Interface edits in a minibinder against the RIPK1 death domain

The target is the death domain of human receptor-interacting serine/threonine-protein kinase 1 (RIPK1): TDKHLDPIRENLGKHWKNCARKLGFTQSQIDEIDHDYERDGLKEKVYQMLQKWVMREGIKGATVGKLAQALHQCSRIDLLSSLIYVS

The starting design is a 90-residue minibinder: QPSPPPKRETLDILAVVGERLIEALRARGRPESADALEARLRRIRGEPDPSLRDMVDAASDASREVRAAGGRRAYNVARAVIASARRAAQ

Predicted structure:
Amino acid sequence: TDKHLDPIRENLGKHWKNCARKLGFTQSQIDEIDHDYERDGLKEKVYQMLQKWVMREGIKGATVGKLAQALHQCSRIDLLSSLIYVS
Amino acid sequence: QPSPPPKRETLDILAVVGERLIEALRARGRPESADALEARLRRIRGEPDPSLRDMVDAASDASREVRAAGGRRAYNVARAVIASARRAAQ
Repeated sequence: TDKHLDPIRENLGKHWKNCARKLGFTQSQIDEIDHDYERDGLKEKVYQMLQKWVMREGIKGATVGKLAQALHQCSRIDLLSSLIYVS
Repeated sequence: QPSPPPKRETLDILAVVGERLIEALRARGRPESADALEARLRRIRGEPDPSLRDMVDAASDASREVRAAGGRRAYNVARAVIASARRAAQ
């Protein structure tokens, strides 16, 4: 749900594009998000990336496990504790 | 009223922590320990109803071995996640 996304949205930071690649976004899709939300700021870009991932994968595909693996692959395992306490 | 954390999601998160600890053990010259952890995690996750406590214990044991091998950063990050998972297991 959106509650799983809040800590990631707030804390993923300026290197979000690497995490997007690990979630399966192409460079073209990343560039589109970067361009489309340029005026809205970094946190909005991250939010939009995560929302597009959820919409693409659907409820069964956008699992906490896949998110955790992507965070591991982009060296952000530090964010995983926040995923445990979101219902 | 807080609801208990989902068991399946916590198991998945601990599996990712396990992968990180396996990598740390290999990087620190402990390949047999890394292989043993990998096998231990596979056994736990292969059960029809995997034990969250067993996963927590496996990750916790491995994190201490990583610390002993000098992997303090990997240990510190894993410890935080393991502590959260242990509370969820209660």

The site centers on a hydrophobic patch formed by target Val64, Ala68, Ile77, Leu80, Leu83 and Ile84, bordered by polar Gln69 and His72 and by the target's C-terminal loop. The binder lays helix 1 across it, with Ile13 and Val16 on the patch. Binder helix 4 runs alongside, from target Ile77 to Tyr85, and the binder's N-terminal loop reaches target Ile84. All structures and outcomes described here are computed, and none has been measured.

Glu9Leu/Val17Met is computed to be unfavorable against the starting design, which serves as the first reference. Originally, binder Glu9 rests against target Val64, and binder Val17 only grazes target Ile77 and Leu80. The edited binder cannot be placed reliably, so there are no new contacts to explain the result.

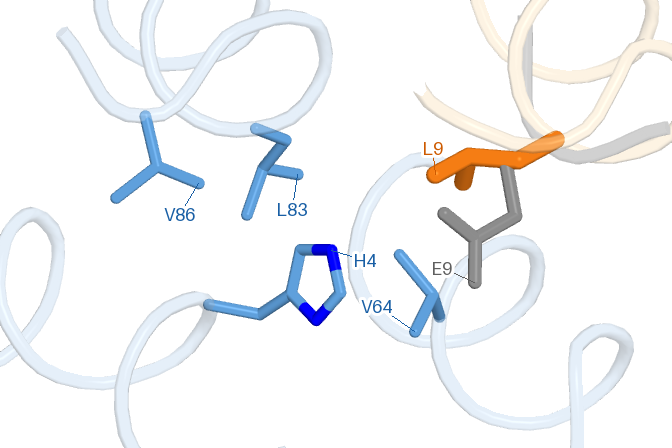
Glu9Leu near target His4, Val64, Leu83 and Val86, with the old side chain in gray, the new one in orange and target residues in blue. The close-ups each come from a single predicted structure, whose polar contacts are dashed; some don't hold up in repeat predictions, and the text doesn't count them.

Val16Ser/Arg20Leu is predicted to weaken binding. In the reference, binder Val16 covers target Ala68, His72 and Leu80, while binder Arg20 lies along target His72 and Ile77. This design also lacks a dependable bound model. Putting a small hydroxyl group on a largely nonpolar surface is a plausible cost, though the two edits cannot be separated.

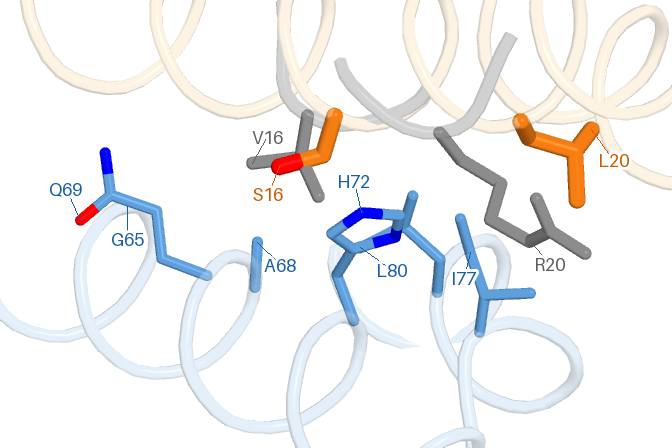
Val16Ser/Arg20Leu with target Ala68, His72, Ile77 and Leu80.

Pro5Leu/Val77Gln is predicted to strengthen binding greatly and becomes the reference. Where binder Pro5 meets only target Ile84, leucine reaches target Val64, Leu83 and Ile84, and its backbone hydrogen-bonds to that of Ile84. Leucine offers a longer hydrophobic reach and a less constrained backbone, both of which may help here. On helix 4, Gln77 keeps valine's contact with target Ile77, gives up target Asp78 and hydrogen-bonds to the backbone of target Ser75. Binder Pro4 also settles against target Tyr85. Either edit, or both, could account for the gain.

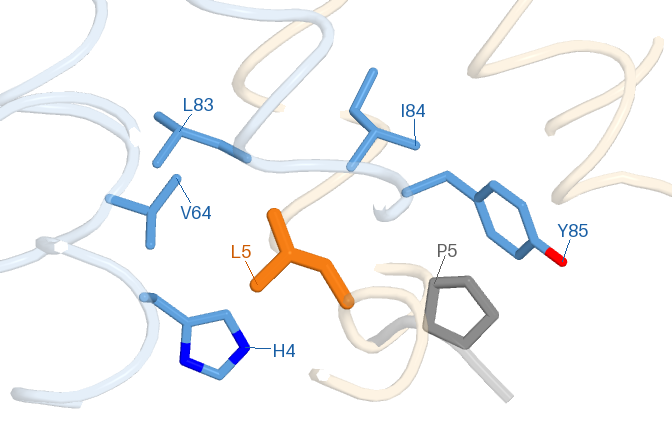
Pro5Leu with target Val64, Leu83, Ile84 and Tyr85.

Glu9Asp/Ala78Ser comes out ahead in the prediction, and both edits are carried forward. Binder Asp9 touches target Val64 as the glutamate does, keeping the charge on a shorter side chain. Binder position 78 only brushes target Ile77 with either residue, and binder Ser84 loses a contact with target Ser81. These contacts do not explain the improvement.

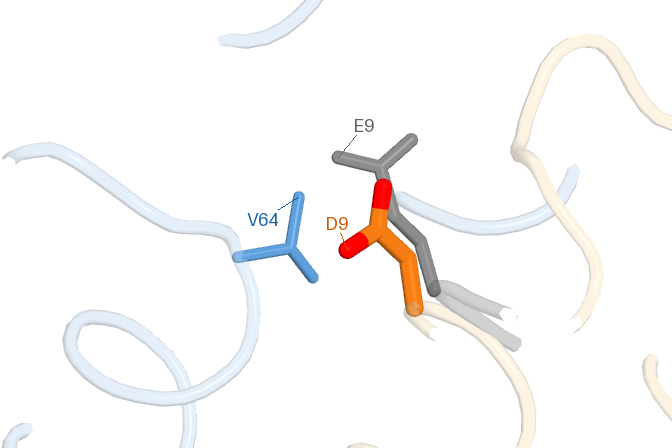
Glu9Asp beside target Val64.

Ser3Pro/Ile22Met is expected to enhance affinity slightly and becomes the reference. Binder Ser3 hardly engages the target, whereas Pro3 sits against target His4 and makes a backbone hydrogen bond to it. Binder Pro2 joins in at target Lys3 and His4, while binder Pro4 and Arg87 let go of target Tyr85. Proline may stiffen the loop in a shape that suits the target's N-terminal end. Binder position 22 has no lasting target contact before or after.

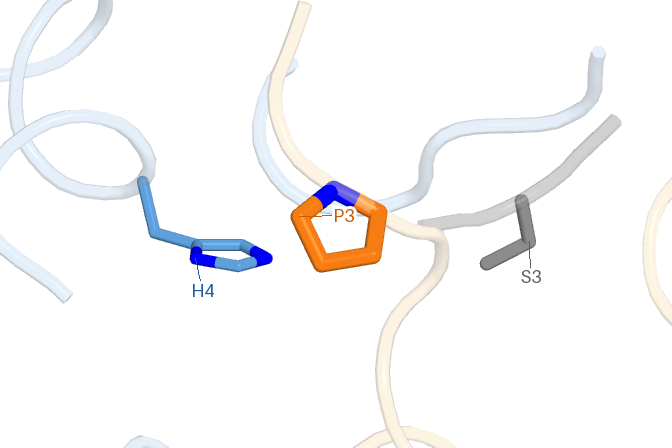
Ser3Pro beside target His4, with the old binder superimposed on the new pose.

Ser84Arg is predicted to boost binding slightly and is kept in the reference. The binder's serine lies against target Ser81 and Ile84. Arginine extends along target Ile84 and Val86 and hydrogen-bonds to the Ile84 backbone. Binder Pro4 also regains target Tyr85, and binder Arg87 meets target Val86. As the only edit, arginine earns the credit, probably because its long stem can cover nonpolar groups while its tip donates a hydrogen bond.

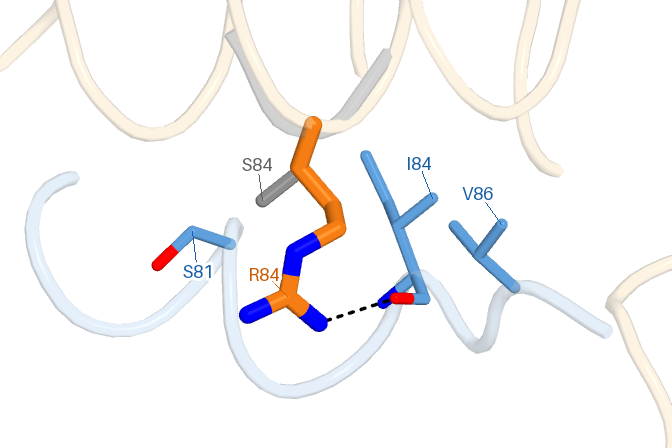
Ser84Arg with target Ser81, Ile84 and Val86.

Pro4Gln/Glu23Thr comes out slightly behind in the prediction and is set aside. Binder Gln4 only skims target Tyr85, where the proline ring rests, and binder Thr23 loses the glutamate's hydrogen bond to target His72. A new hydrogen bond from binder Gln1 to target Tyr85 may offset part of these losses at the rim.

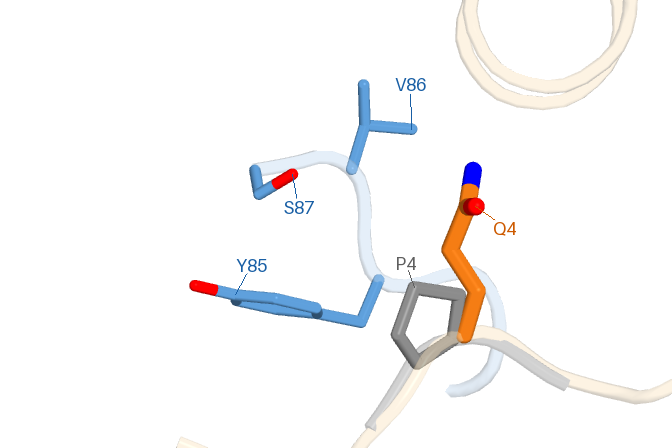
Pro4Gln near target Tyr85, Val86 and Ser87.

Arg20Ser/Ala80Met leaves predicted binding about the same, so the reference stands. Binder Ser20 gives up most of the arginine's contact with target His72 and Ile77, while binder Met80 reaches target Ser81, which alanine scarcely meets. The loss and gain may cancel, or neither may matter much.

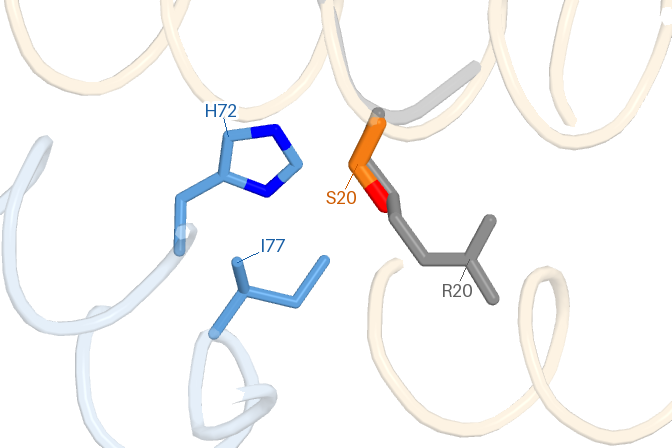
Arg20Ser with target His72 and Ile77.

Pro3Gln/Ala88Val is computed to be roughly neutral and is not adopted. Binder Gln3 loses the ring's packing against target His4 but keeps the backbone hydrogen bond, so that bond does not require proline in the model. Binder Val88, like the alanine, stays at the fringe of the target's C-terminal loop.

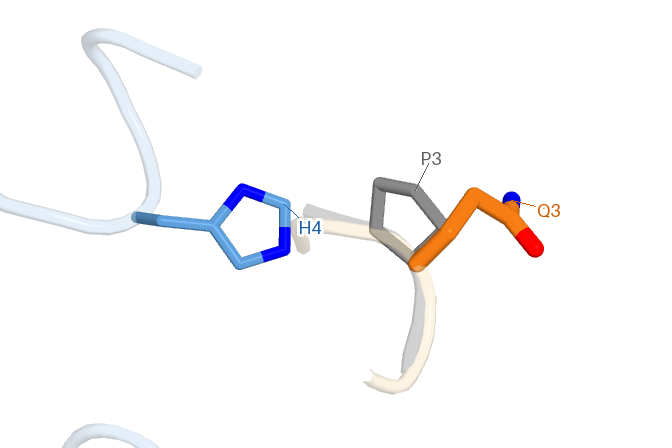
Pro3Gln beside target His4.

Pro2Ser/Gln77Ser is expected to reduce affinity, and the reference is unchanged. Binder Pro2 fits against target Lys3, His4 and Tyr85, whereas serine makes only glancing contacts. Neighboring Pro3 and Pro4 lose their hold on target His4 and Tyr85, and binder Gln1 picks up target Val86 and Ser87. Binder position 77 touches target Ile77 with either side chain. The rearranged loop is the more visible explanation, but the shorter side chain at 77 may contribute.

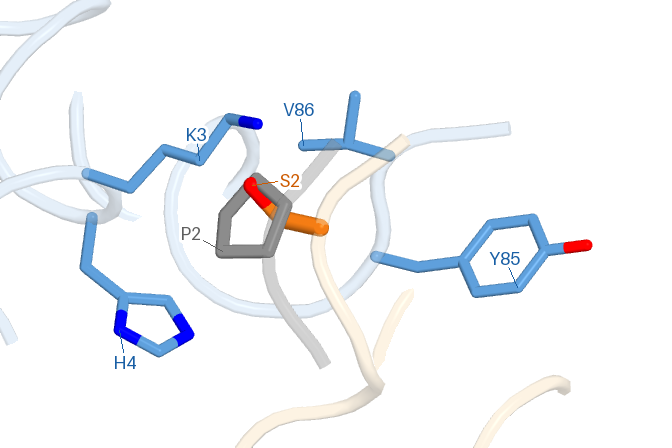
Pro2Ser with target Lys3, His4, Tyr85 and Val86.

Pro4Ile/Val81Met is predicted to diminish binding sharply and is dropped. Binder Val81 sits on target Leu80 and Ser81, and methionine adds target Ile77 to these. Binder Ile4 meets target Val86 and Ser87 in place of Tyr85, while binder Pro2 leaves target Lys3 and His4 and binder Pro3 loses its hydrogen bond. Methionine may crowd a closely fitted spot, isoleucine may displace the loop, or both. The added contacts evidently do not compensate.

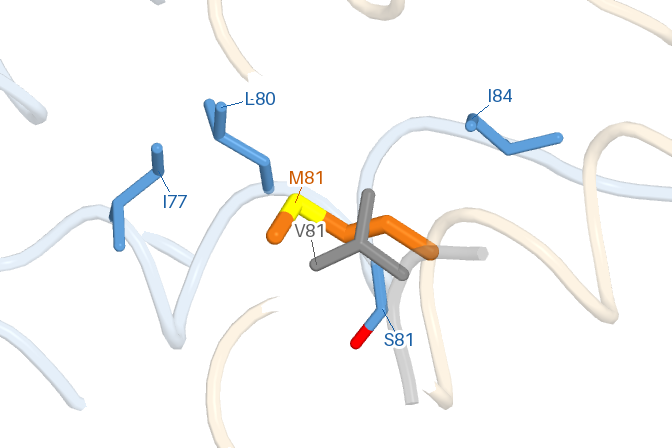
Val81Met with target Ile77, Leu80, Ser81 and Ile84.

Asp9Tyr/Asp12Val is computed to be strongly unfavorable and is not kept. In the reference, these binder aspartates lie against target Val64 and Gly65, respectively. No trustworthy pose emerges after the edits, so any cause is conjecture. Removing two negative charges and adding bulk where the helices approach closely could each be costly.

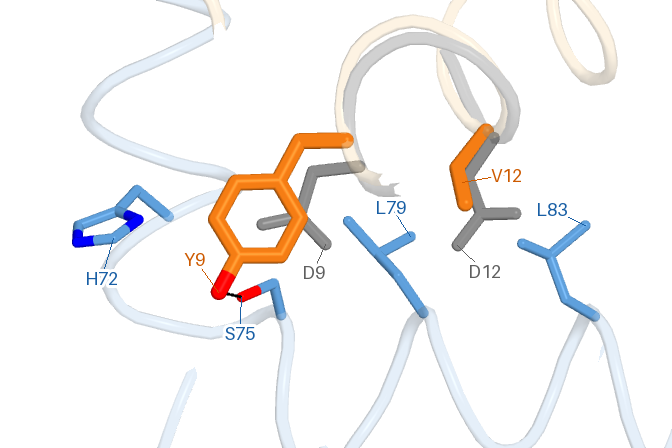
Asp9Tyr/Asp12Val with target His72, Ser75, Leu79 and Leu83, with the old binder superimposed on the new pose.

Asp12Tyr/Ile13Phe comes out behind the reference in the prediction. Binder Tyr12 extends from target Gly65 to Ala68 and Gln69, hydrogen-bonding to the latter. Binder Phe13 keeps the isoleucine's partners and adds target Ala68. Meanwhile, the binder's loop loses contacts with target His4 and Tyr85. The aromatic rings may change how helix 1 sits, gaining local contact at the expense of the wider fit.

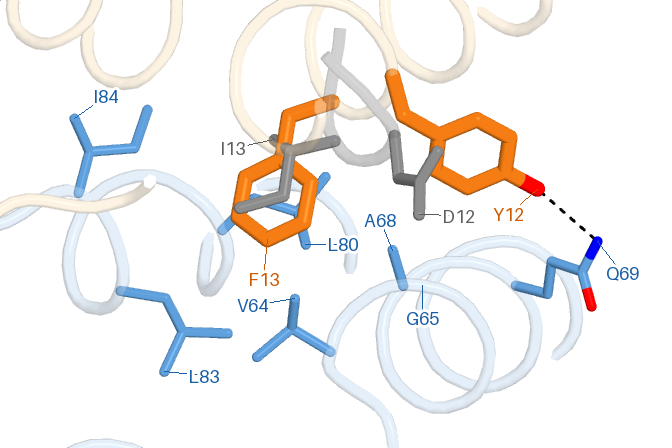
Asp12Tyr/Ile13Phe with target Val64, Gly65, Ala68, Gln69, Leu80, Leu83 and Ile84.

Pro2Ile/Arg87Tyr is predicted to weaken binding, and neither edit is retained. Binder Ile2 keeps target His4 and Tyr85 but loses Lys3, while binder Tyr87 touches target Val86 as the arginine does. Binder Leu5 gains a backbone hydrogen bond with target Tyr85 but slips off target His4 and Leu83, and binder Pro4 leaves target Tyr85. This again suggests that Pro2 helps position the loop, although its effect is not isolated.

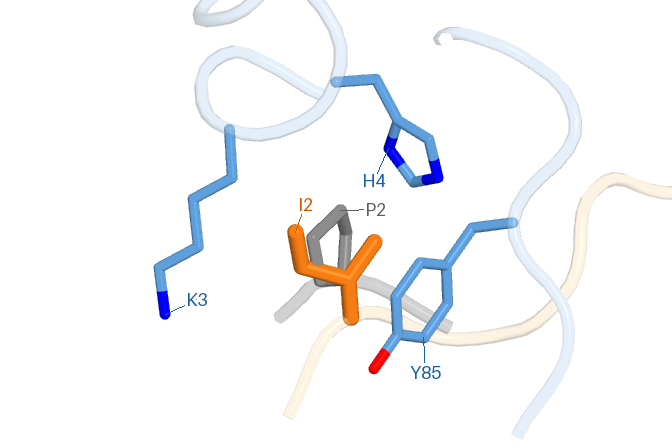
Pro2Ile with target Lys3, His4 and Tyr85.

Ile13Val is expected to reduce affinity, leaving the reference in place. Binder Ile13 spans target Val64, Leu80, Leu83 and Ile84, whereas valine retains only Leu80. Binder Asp12 also loses target Gly65. Valine is similarly branched and hydrophobic but one carbon smaller, so this single edit most likely leaves the center of the patch underfilled.

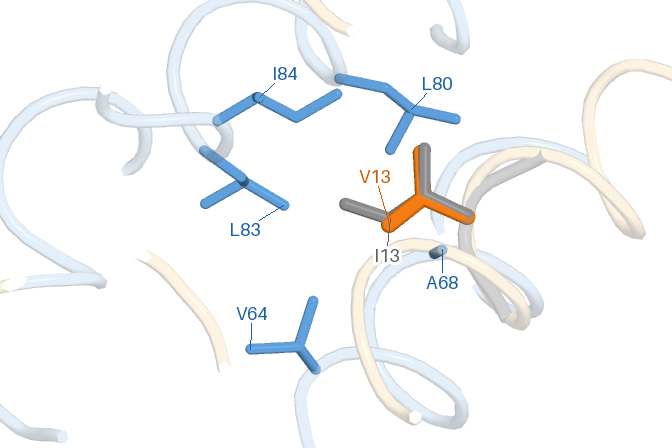
Ile13Val with target Val64, Ala68, Leu80, Leu83 and Ile84.

The best design overall carries Ser3Pro/Pro5Leu/Glu9Asp/Ile22Met/Val77Gln/Ala78Ser/Ser84Arg and comes out far ahead of the start in the prediction, with a confidently modelled interface: QPPPLPKRDTLDILAVVGERLMEALRARGRPESADALEARLRRIRGEPDPSLRDMVDAASDASREVRAAGGRRAYNQSRAVIARARRAAQ

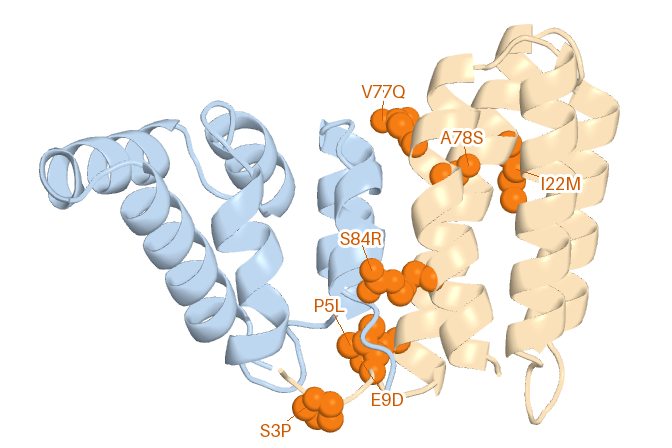
The final complex, with the target in pale blue, the binder in pale orange and side chains that differ from the start as orange spheres.

The predictions favor a binder that fills the target's hydrophobic patch with aliphatic side chains of closely matched size. Binder Ile13 is the clearest case, with Leu5 beside it on target Val64, Leu83 and Ile84. Binder Val16 covers target Ala68 and His72, and binder Val81 covers target Leu80 and Ser81. Around this core, the favored binder has short acidic residues at 9 and 12, glutamine at 77 and an arginine at 84 that reaches the backbone of target Ile84. Its proline-rich loop lies against target Lys3, His4 and Tyr85, with Pro2 and Pro4 apparently more important than Pro3. Binder positions 3, 20, 80 and 88 tolerate change in at least one pairing each.

The predictions argue against shortening binder Ile13. Less certainly, because the evidence comes from paired edits, they also disfavor hydrophobic or aromatic replacements for the binder's acids at 9 and 12, extra bulk at 13 or 81, serine at 16, and loss of the prolines at 2 or 4. Added contact at one position is a poor guide when the binder's loop loses its hold elsewhere.